Q: The target is small ubiquitin-related modifier (SUMO), with the sequence: VSICLFQEGVKTENDHINLKVAGQDGSVVQFKIKRHTPLSKLMKAYCERQGLSIRQIRFRFDGQPINETDTPAQLEMEDEDTIDVFQQQTGAPGSFLC
The starting antibody Fv is: VH: DVQLQESGPSLVKPSQTLSLTCSVTGDSINDITLSWIRKFPGNRLEYMGYVSVTGRARYNPSLKSRISITRDTSKNQYYLDLNSVTTEDTATYYCANRNLDYWGQGTLVTVSA VL: DIVLTQSPATLSVTPGNSVSLSCRASQSIEYHLHWYQQKSHESPRLLIKAASERVSGIPSRFSGSGSGTDFTLSINSVETEDFGMYFCQQDYDGPWTFGGGTKLEIK

Backbone model:
Amino acid sequence: VSICLFQEGVKTENDHINLKVAGQDGSVVQFKIKRHTPLSKLMKAYCERQGLSIRQIRFRFDGQPINETDTPAQLEMEDEDTIDVFQQQTGAPGSFLC
Amino acid sequence: DVQLQESGPSLVKPSQTLSLTCSVTGDSINDITLSWIRKFPGNRLEYMGYVSVTGRARYNPSLKSRISITRDTSKNQYYLDLNSVTTEDTATYYCANRNLDYWGQGTLVTVSA
Amino acid sequence: DIVLTQSPATLSVTPGNSVSLSCRASQSIEYHLHWYQQKSHESPRLLIKAASERVSGIPSRFSGSGSGTDFTLSINSVETEDFGMYFCQQDYDGPWTFGGGTKLEIK
Repeated sequence: VSICLFQEGVKTENDHINLKVAGQDGSVVQFKIKRHTPLSKLMKAYCERQGLSIRQIRFRFDGQPINETDTPAQLEMEDEDTIDVFQQQTGAPGSFLC
Repeated sequence: DVQLQESGPSLVKPSQTLSLTCSVTGDSINDITLSWIRKFPGNRLEYMGYVSVTGRARYNPSLKSRISITRDTSKNQYYLDLNSVTTEDTATYYCANRNLDYWGQGTLVTVSA
Repeated sequence: DIVLTQSPATLSVTPGNSVSLSCRASQSIEYHLHWYQQKSHESPRLLIKAASERVSGIPSRFSGSGSGTDFTLSINSVETEDFGMYFCQQDYDGPWTFGGGTKLEIK
């Protein structure tokens, strides 16, 4: 099932991209996002869907952490690229959910 | 702190391959995405491409038939190969991180017969 | 490719005066515009990221503004160490591109 992060019906010249988010348990969630939308929108939607705290997990693309303002276009992502999700190592006082 | 240093020949003949190395020191805990940029005579800058920590490379389309950017994780070294050079490839070549906030000192490469 | 047009090509200024450097993009790049300084025989130095965010260690006399297609780097009370080349750069979409530069020189 693909989750669309924008209103459908917007005129397009293929300005959106399909991305996969892979958990360490082998699960995959697919998202459709415009190429210039911040990936923070995808990360928040993933956390809401999975019932996870964004502070307790990290998102990486090509082995690098995804910054809040990074966009698919800025990172030169291709259709069907995969974002990996990892558990944050715990031990920090005051950690809690999104 | 991350330090970047370019090395390689300063003179290359036309039609040969230009090969440069970028050595990374200082922050060995995390690999980086490494970019190559060149500055032509006349102060024009061109972003050439990058190689990510997983080895994925993306290139400026103007160069894609001639360029290769690779890495050796065991040596913390990154490489630029530019094939079939002409005098128009004479430039100062820089390596830099993904965000372009850490640059090497640059190395001038002259392409001349 | 997204073209960044910098103007003027050369800007002559007496130290102590203020200047503004322009960068105009061929299409909207939102806030994905960065400013670099390059002095003679040095590597480029990042001054401003994301149109307006001054990098740590950069003097407060440097500021950036703008969004979309029109961007400005302002230098209040130019100092003698500020002379050199200034470049804008976009990472909104690939391939990443630089402007042609503005040379800031002593009047």
Where do they meet?

A: Mostly on target loops, around R35 and H36, F61 to Q64, and the acidic E76, E78 and D81, plus a short helix at A73 to L75. Antibody residues carry H: for heavy or L: for light, numbered sequentially along each chain; target residues have no prefix. All structures and binding outcomes here are computed, not measured, and these predictions await experimental confirmation.

Q: What does H:T33S do to the starting design?

A: The modelled interface deteriorates. This CDR-H1 threonine only grazes Q64, yet with serine no reliable pose emerges. So light a contact hardly explains the result; perhaps the threonine's methyl group helps shape the loop.

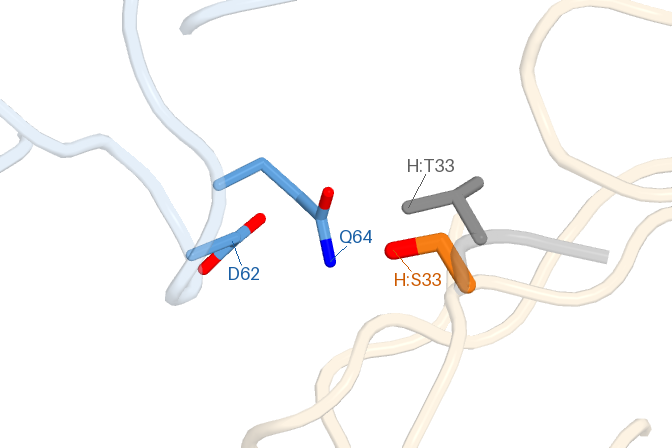
H:T33S near target D62 and Q64, with the old side chain gray, the new one orange and target residues blue. Here and below, any dashes link polar atoms that lie close in one sampled model; the text counts only contacts that most of the models share.

Q: And L:D91T, in CDR-L3?

A: The predicted effect is negative. The aspartate hydrogen-bonds to Q74 and rests against it, whereas the threonine variant has no dependable placement. A hydroxyl on a branched side chain probably cannot reproduce the carboxylate's hold on the glutamine.

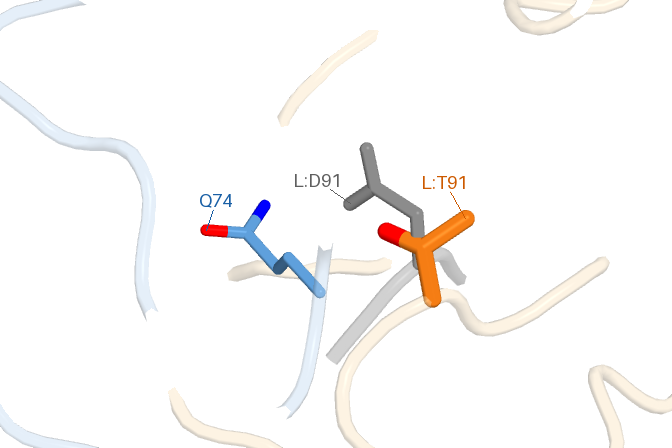
L:D91T beside target Q74.

Q: What about L:D93I, in the same loop?

A: It is predicted to diminish binding greatly. The aspartate forms a salt bridge with R35 and lies against H36. Isoleucine offers no charge to the arginine, a likely reason why the complex cannot be modelled with confidence.

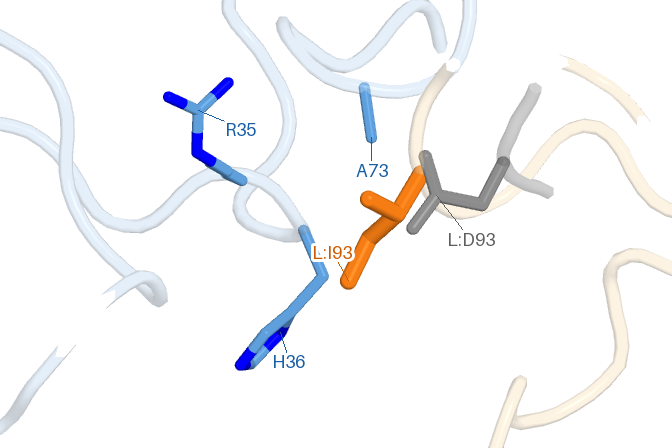
L:D93I with target R35, H36 and A73.

Q: How does H:R56Q fare?

A: The modelled interface deteriorates sharply. This CDR-H2 arginine leans on F61 and D62, forms salt bridges with D62 and D81, and hydrogen-bonds to the E76 backbone. Glutamine leaves the pose uncertain, presumably lacking the reach and charge to tie this acidic patch together.

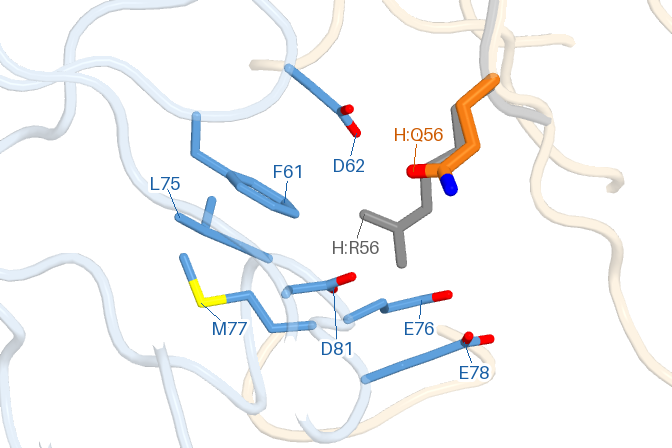
H:R56Q, laid onto the earlier design's pose, among target F61, D62, L75 to E78 and D81.

Q: What happens with H:V53P?

A: The modelled interface improves, and this variant replaces the starting design as the running best. Valine and proline both sit against G63 and Q64, so the contacts do not explain the gain. Proline restricts the backbone and may hold CDR-H2 in a suitable shape.

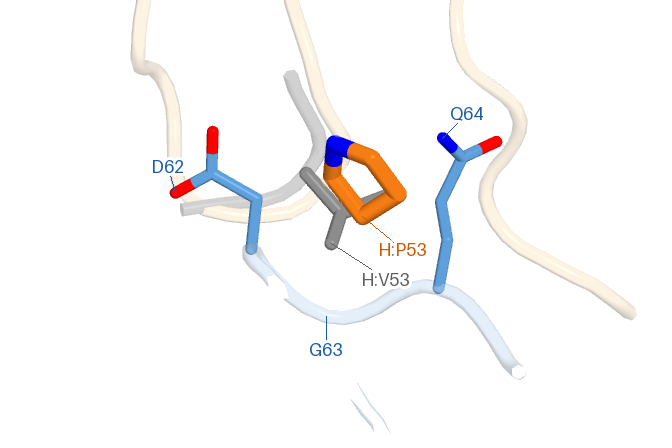
H:V53P next to target D62, G63 and Q64.

Q: With that proline in place, what does H:R58T do?

A: Its predicted effect is negative. The CDR-H2 arginine lies along E76 and forms a salt bridge with E78, while threonine just brushes E76. Elsewhere, H:D31 gains a salt bridge with R60 and H:S52 a hydrogen bond to the D62 backbone, but these apparently cannot compensate. H:R58 stays.

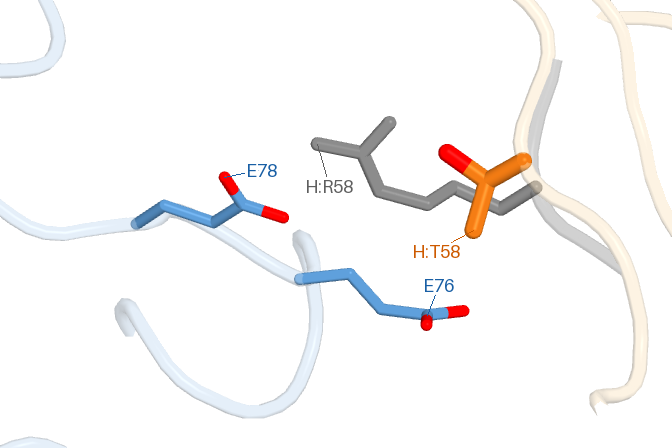
H:R58T facing target E76 and E78.

Q: And L:Y92T?

A: This replacement is predicted to diminish binding substantially. The CDR-L3 tyrosine rests on H36, and with threonine no trustworthy pose is found. A short side chain probably cannot supply the broad surface that the ring presents to the histidine.

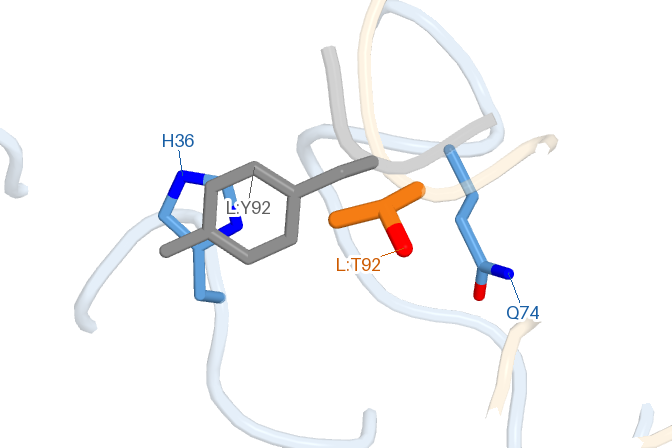
L:Y92T with target H36 and Q74.

Q: What comes of L:G94H?

A: It is predicted to boost binding and joins H:V53P in the running best. The CDR-L3 glycine has no consistent target contact, whereas histidine hydrogen-bonds to the Q74 backbone and nestles against Q74 and E76, seemingly filling unused space.

The heavy chain adjusts too. New hydrogen bonds link H:Y50 to E76, H:S52 to D62, and H:R56 to the L75 backbone. Meanwhile, H:R56 loses its salt bridge with D81, and H:R98 its hydrogen bond to the Q74 backbone.

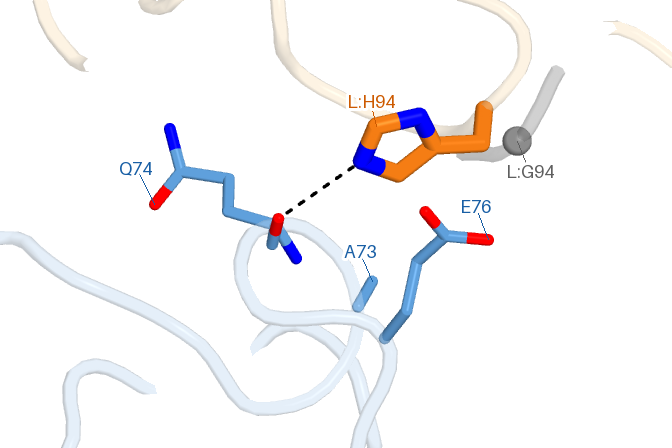
L:G94H beside target A73, Q74 and E76.

Q: What about L:H32R, in CDR-L1?

A: Predicted binding is essentially unchanged, so the running best keeps histidine. Both residues hydrogen-bond to Q74; arginine also presses against it and bonds to the T69 backbone. The cost of ordering a long, flexible side chain may offset those additions.

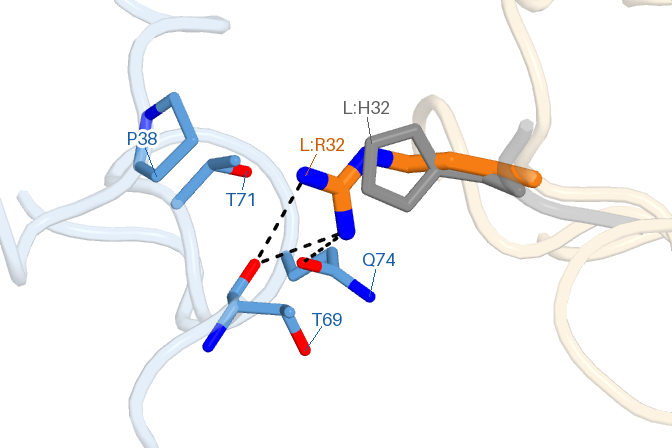
L:H32R near target P38, T69, T71 and Q74.

Q: How does L:Y92Q compare with the running best?

A: The modelled interface deteriorates. Glutamine still lies against H36, and L:D93 gains a hydrogen bond to that residue, but L:H94 stops packing against Q74. Together with the threonine trial, this suggests that the tyrosine ring both covers H36 and helps position its loop, so it stays.

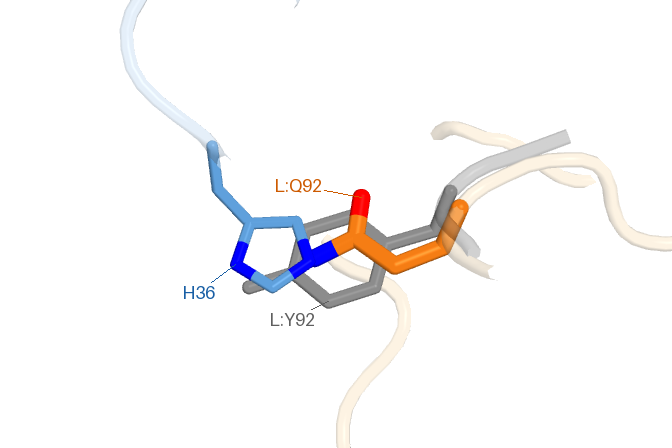
L:Y92Q against target H36.

Q: And H:S52D, in CDR-H2?

A: The predicted effect is strongly negative. Serine hydrogen-bonds to D62, while the aspartate variant yields no convincing arrangement. It would put one carboxylate beside another, probably trading a hydrogen bond for repulsion.

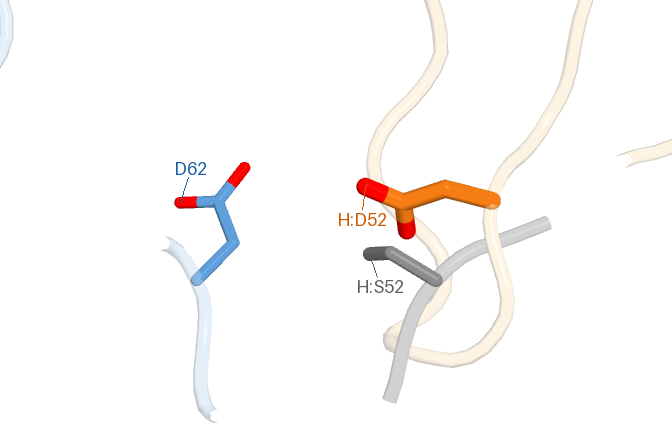
H:S52D beside target D62.

Q: What does H:Y50R do in that loop?

A: The modelled interface is about as good as before, and tyrosine is retained. Tyrosine hydrogen-bonds to E76. Arginine lies against E76, forms a salt bridge with it, and bonds to the Q74 and L75 backbones. Salt bridges also appear from H:R56 to E78 and D81, and from H:R58 to D62.

However, H:S52 and H:T54 lose their hydrogen bonds to D62, and H:R56 comes away from F61. The gains and losses seem to cancel.

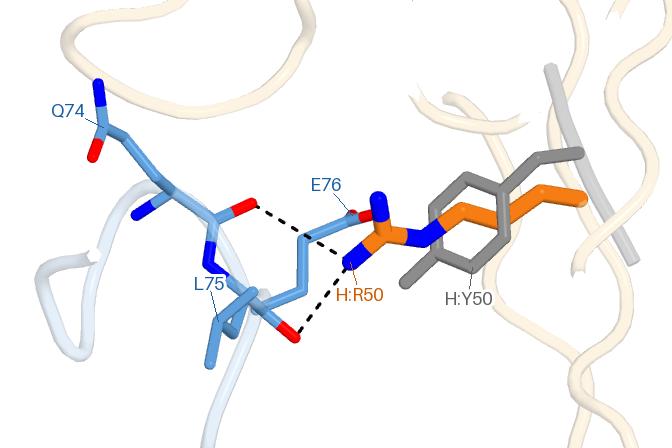
H:Y50R with target Q74, L75 and E76.

Q: How about L:D93E?

A: The predicted effect is positive, and the running best takes on this replacement. Glutamate keeps the salt bridge with R35 and hydrogen-bonds to H36, where aspartate merely rested against it. The extra methylene probably lets the carboxylate serve both partners.

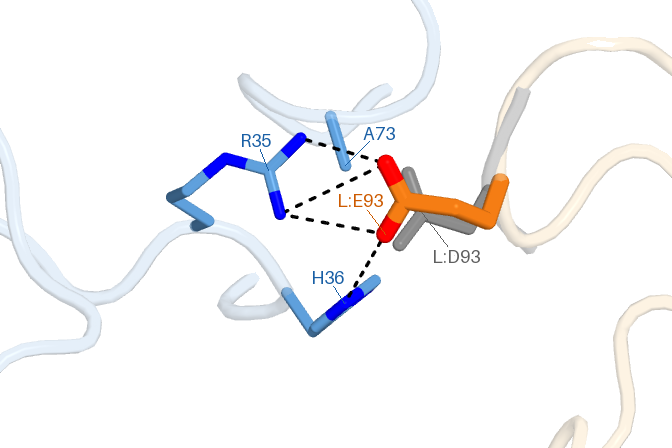
L:D93E with target R35, H36 and A73.

Q: And H:T54S, in CDR-H2?

A: The predicted effect is neutral, so threonine stays. Both residues touch D62 and hydrogen-bond to it, and serine adds a backbone-to-backbone bond there. H:R58 gains a salt bridge and a backbone hydrogen bond with E76, while H:S52 loses its bond to D62. The shared hydroxyl appears to matter more than the methyl.

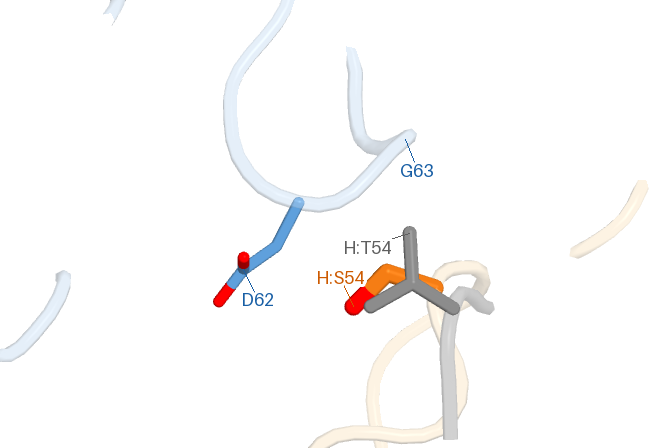
H:T54S next to target D62 and G63.

Q: What does L:E93R do?

A: It is predicted to diminish binding severely, and glutamate is kept. In place of the salt bridge with R35 and the hydrogen bond to H36, a positive charge would face the target's arginine, and no credible pose results. Like the isoleucine trial, this points to a need for an acid here.

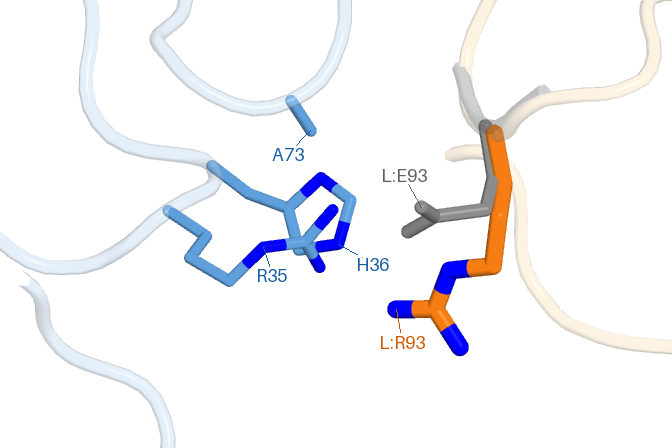
L:E93R, laid onto the earlier design's pose, with target R35, H36 and A73.

Q: Which design is best overall?

A: The one carrying H:V53P + L:G94H + L:D93E. Its predicted binding is far better than the start's, though the modelled interface is only moderately certain. Its sequence is: VH: DVQLQESGPSLVKPSQTLSLTCSVTGDSINDITLSWIRKFPGNRLEYMGYVSPTGRARYNPSLKSRISITRDTSKNQYYLDLNSVTTEDTATYYCANRNLDYWGQGTLVTVSA VL: DIVLTQSPATLSVTPGNSVSLSCRASQSIEYHLHWYQQKSHESPRLLIKAASERVSGIPSRFSGSGSGTDFTLSINSVETEDFGMYFCQQDYEHPWTFGGGTKLEIK

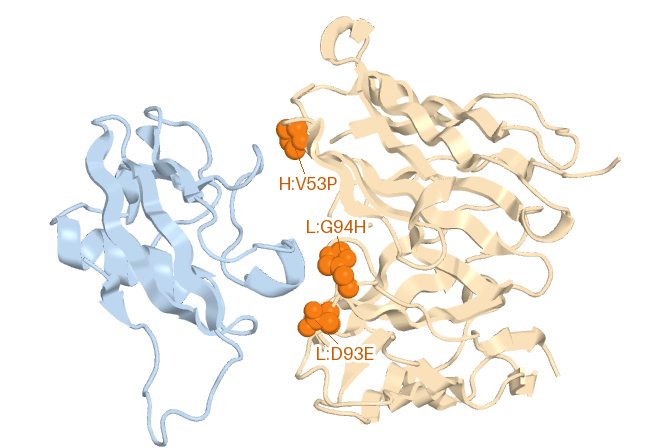
The final complex, with the target pale blue, the binder pale orange and side chains that differ from the start as orange spheres.

Q: What does this target want from a binder?

A: The predictions favor an interface carried by CDR-H2 and CDR-L3, with charges matched locally. On the heavy chain, that means arginines at H:56 and H:58 for the acidic patch around D62 and E78, small hydroxyl side chains at H:52 and H:54 for D62, proline at H:53 against G63 and Q64, and threonine at H:33 beside Q64.

On the light chain, they favor aspartate at L:91 for Q74, tyrosine at L:92 over H36, glutamate at L:93 for R35 and H36, and histidine at L:94 against Q74 and E76. Arginine is tolerated at L:32 and H:50, but its extra contacts bring no predicted gain.

They argue against an acid at H:52, a hydrophobic or positive side chain at L:93, giving up the ring at L:92, and swapping H:R56 or H:R58 for a shorter, neutral residue.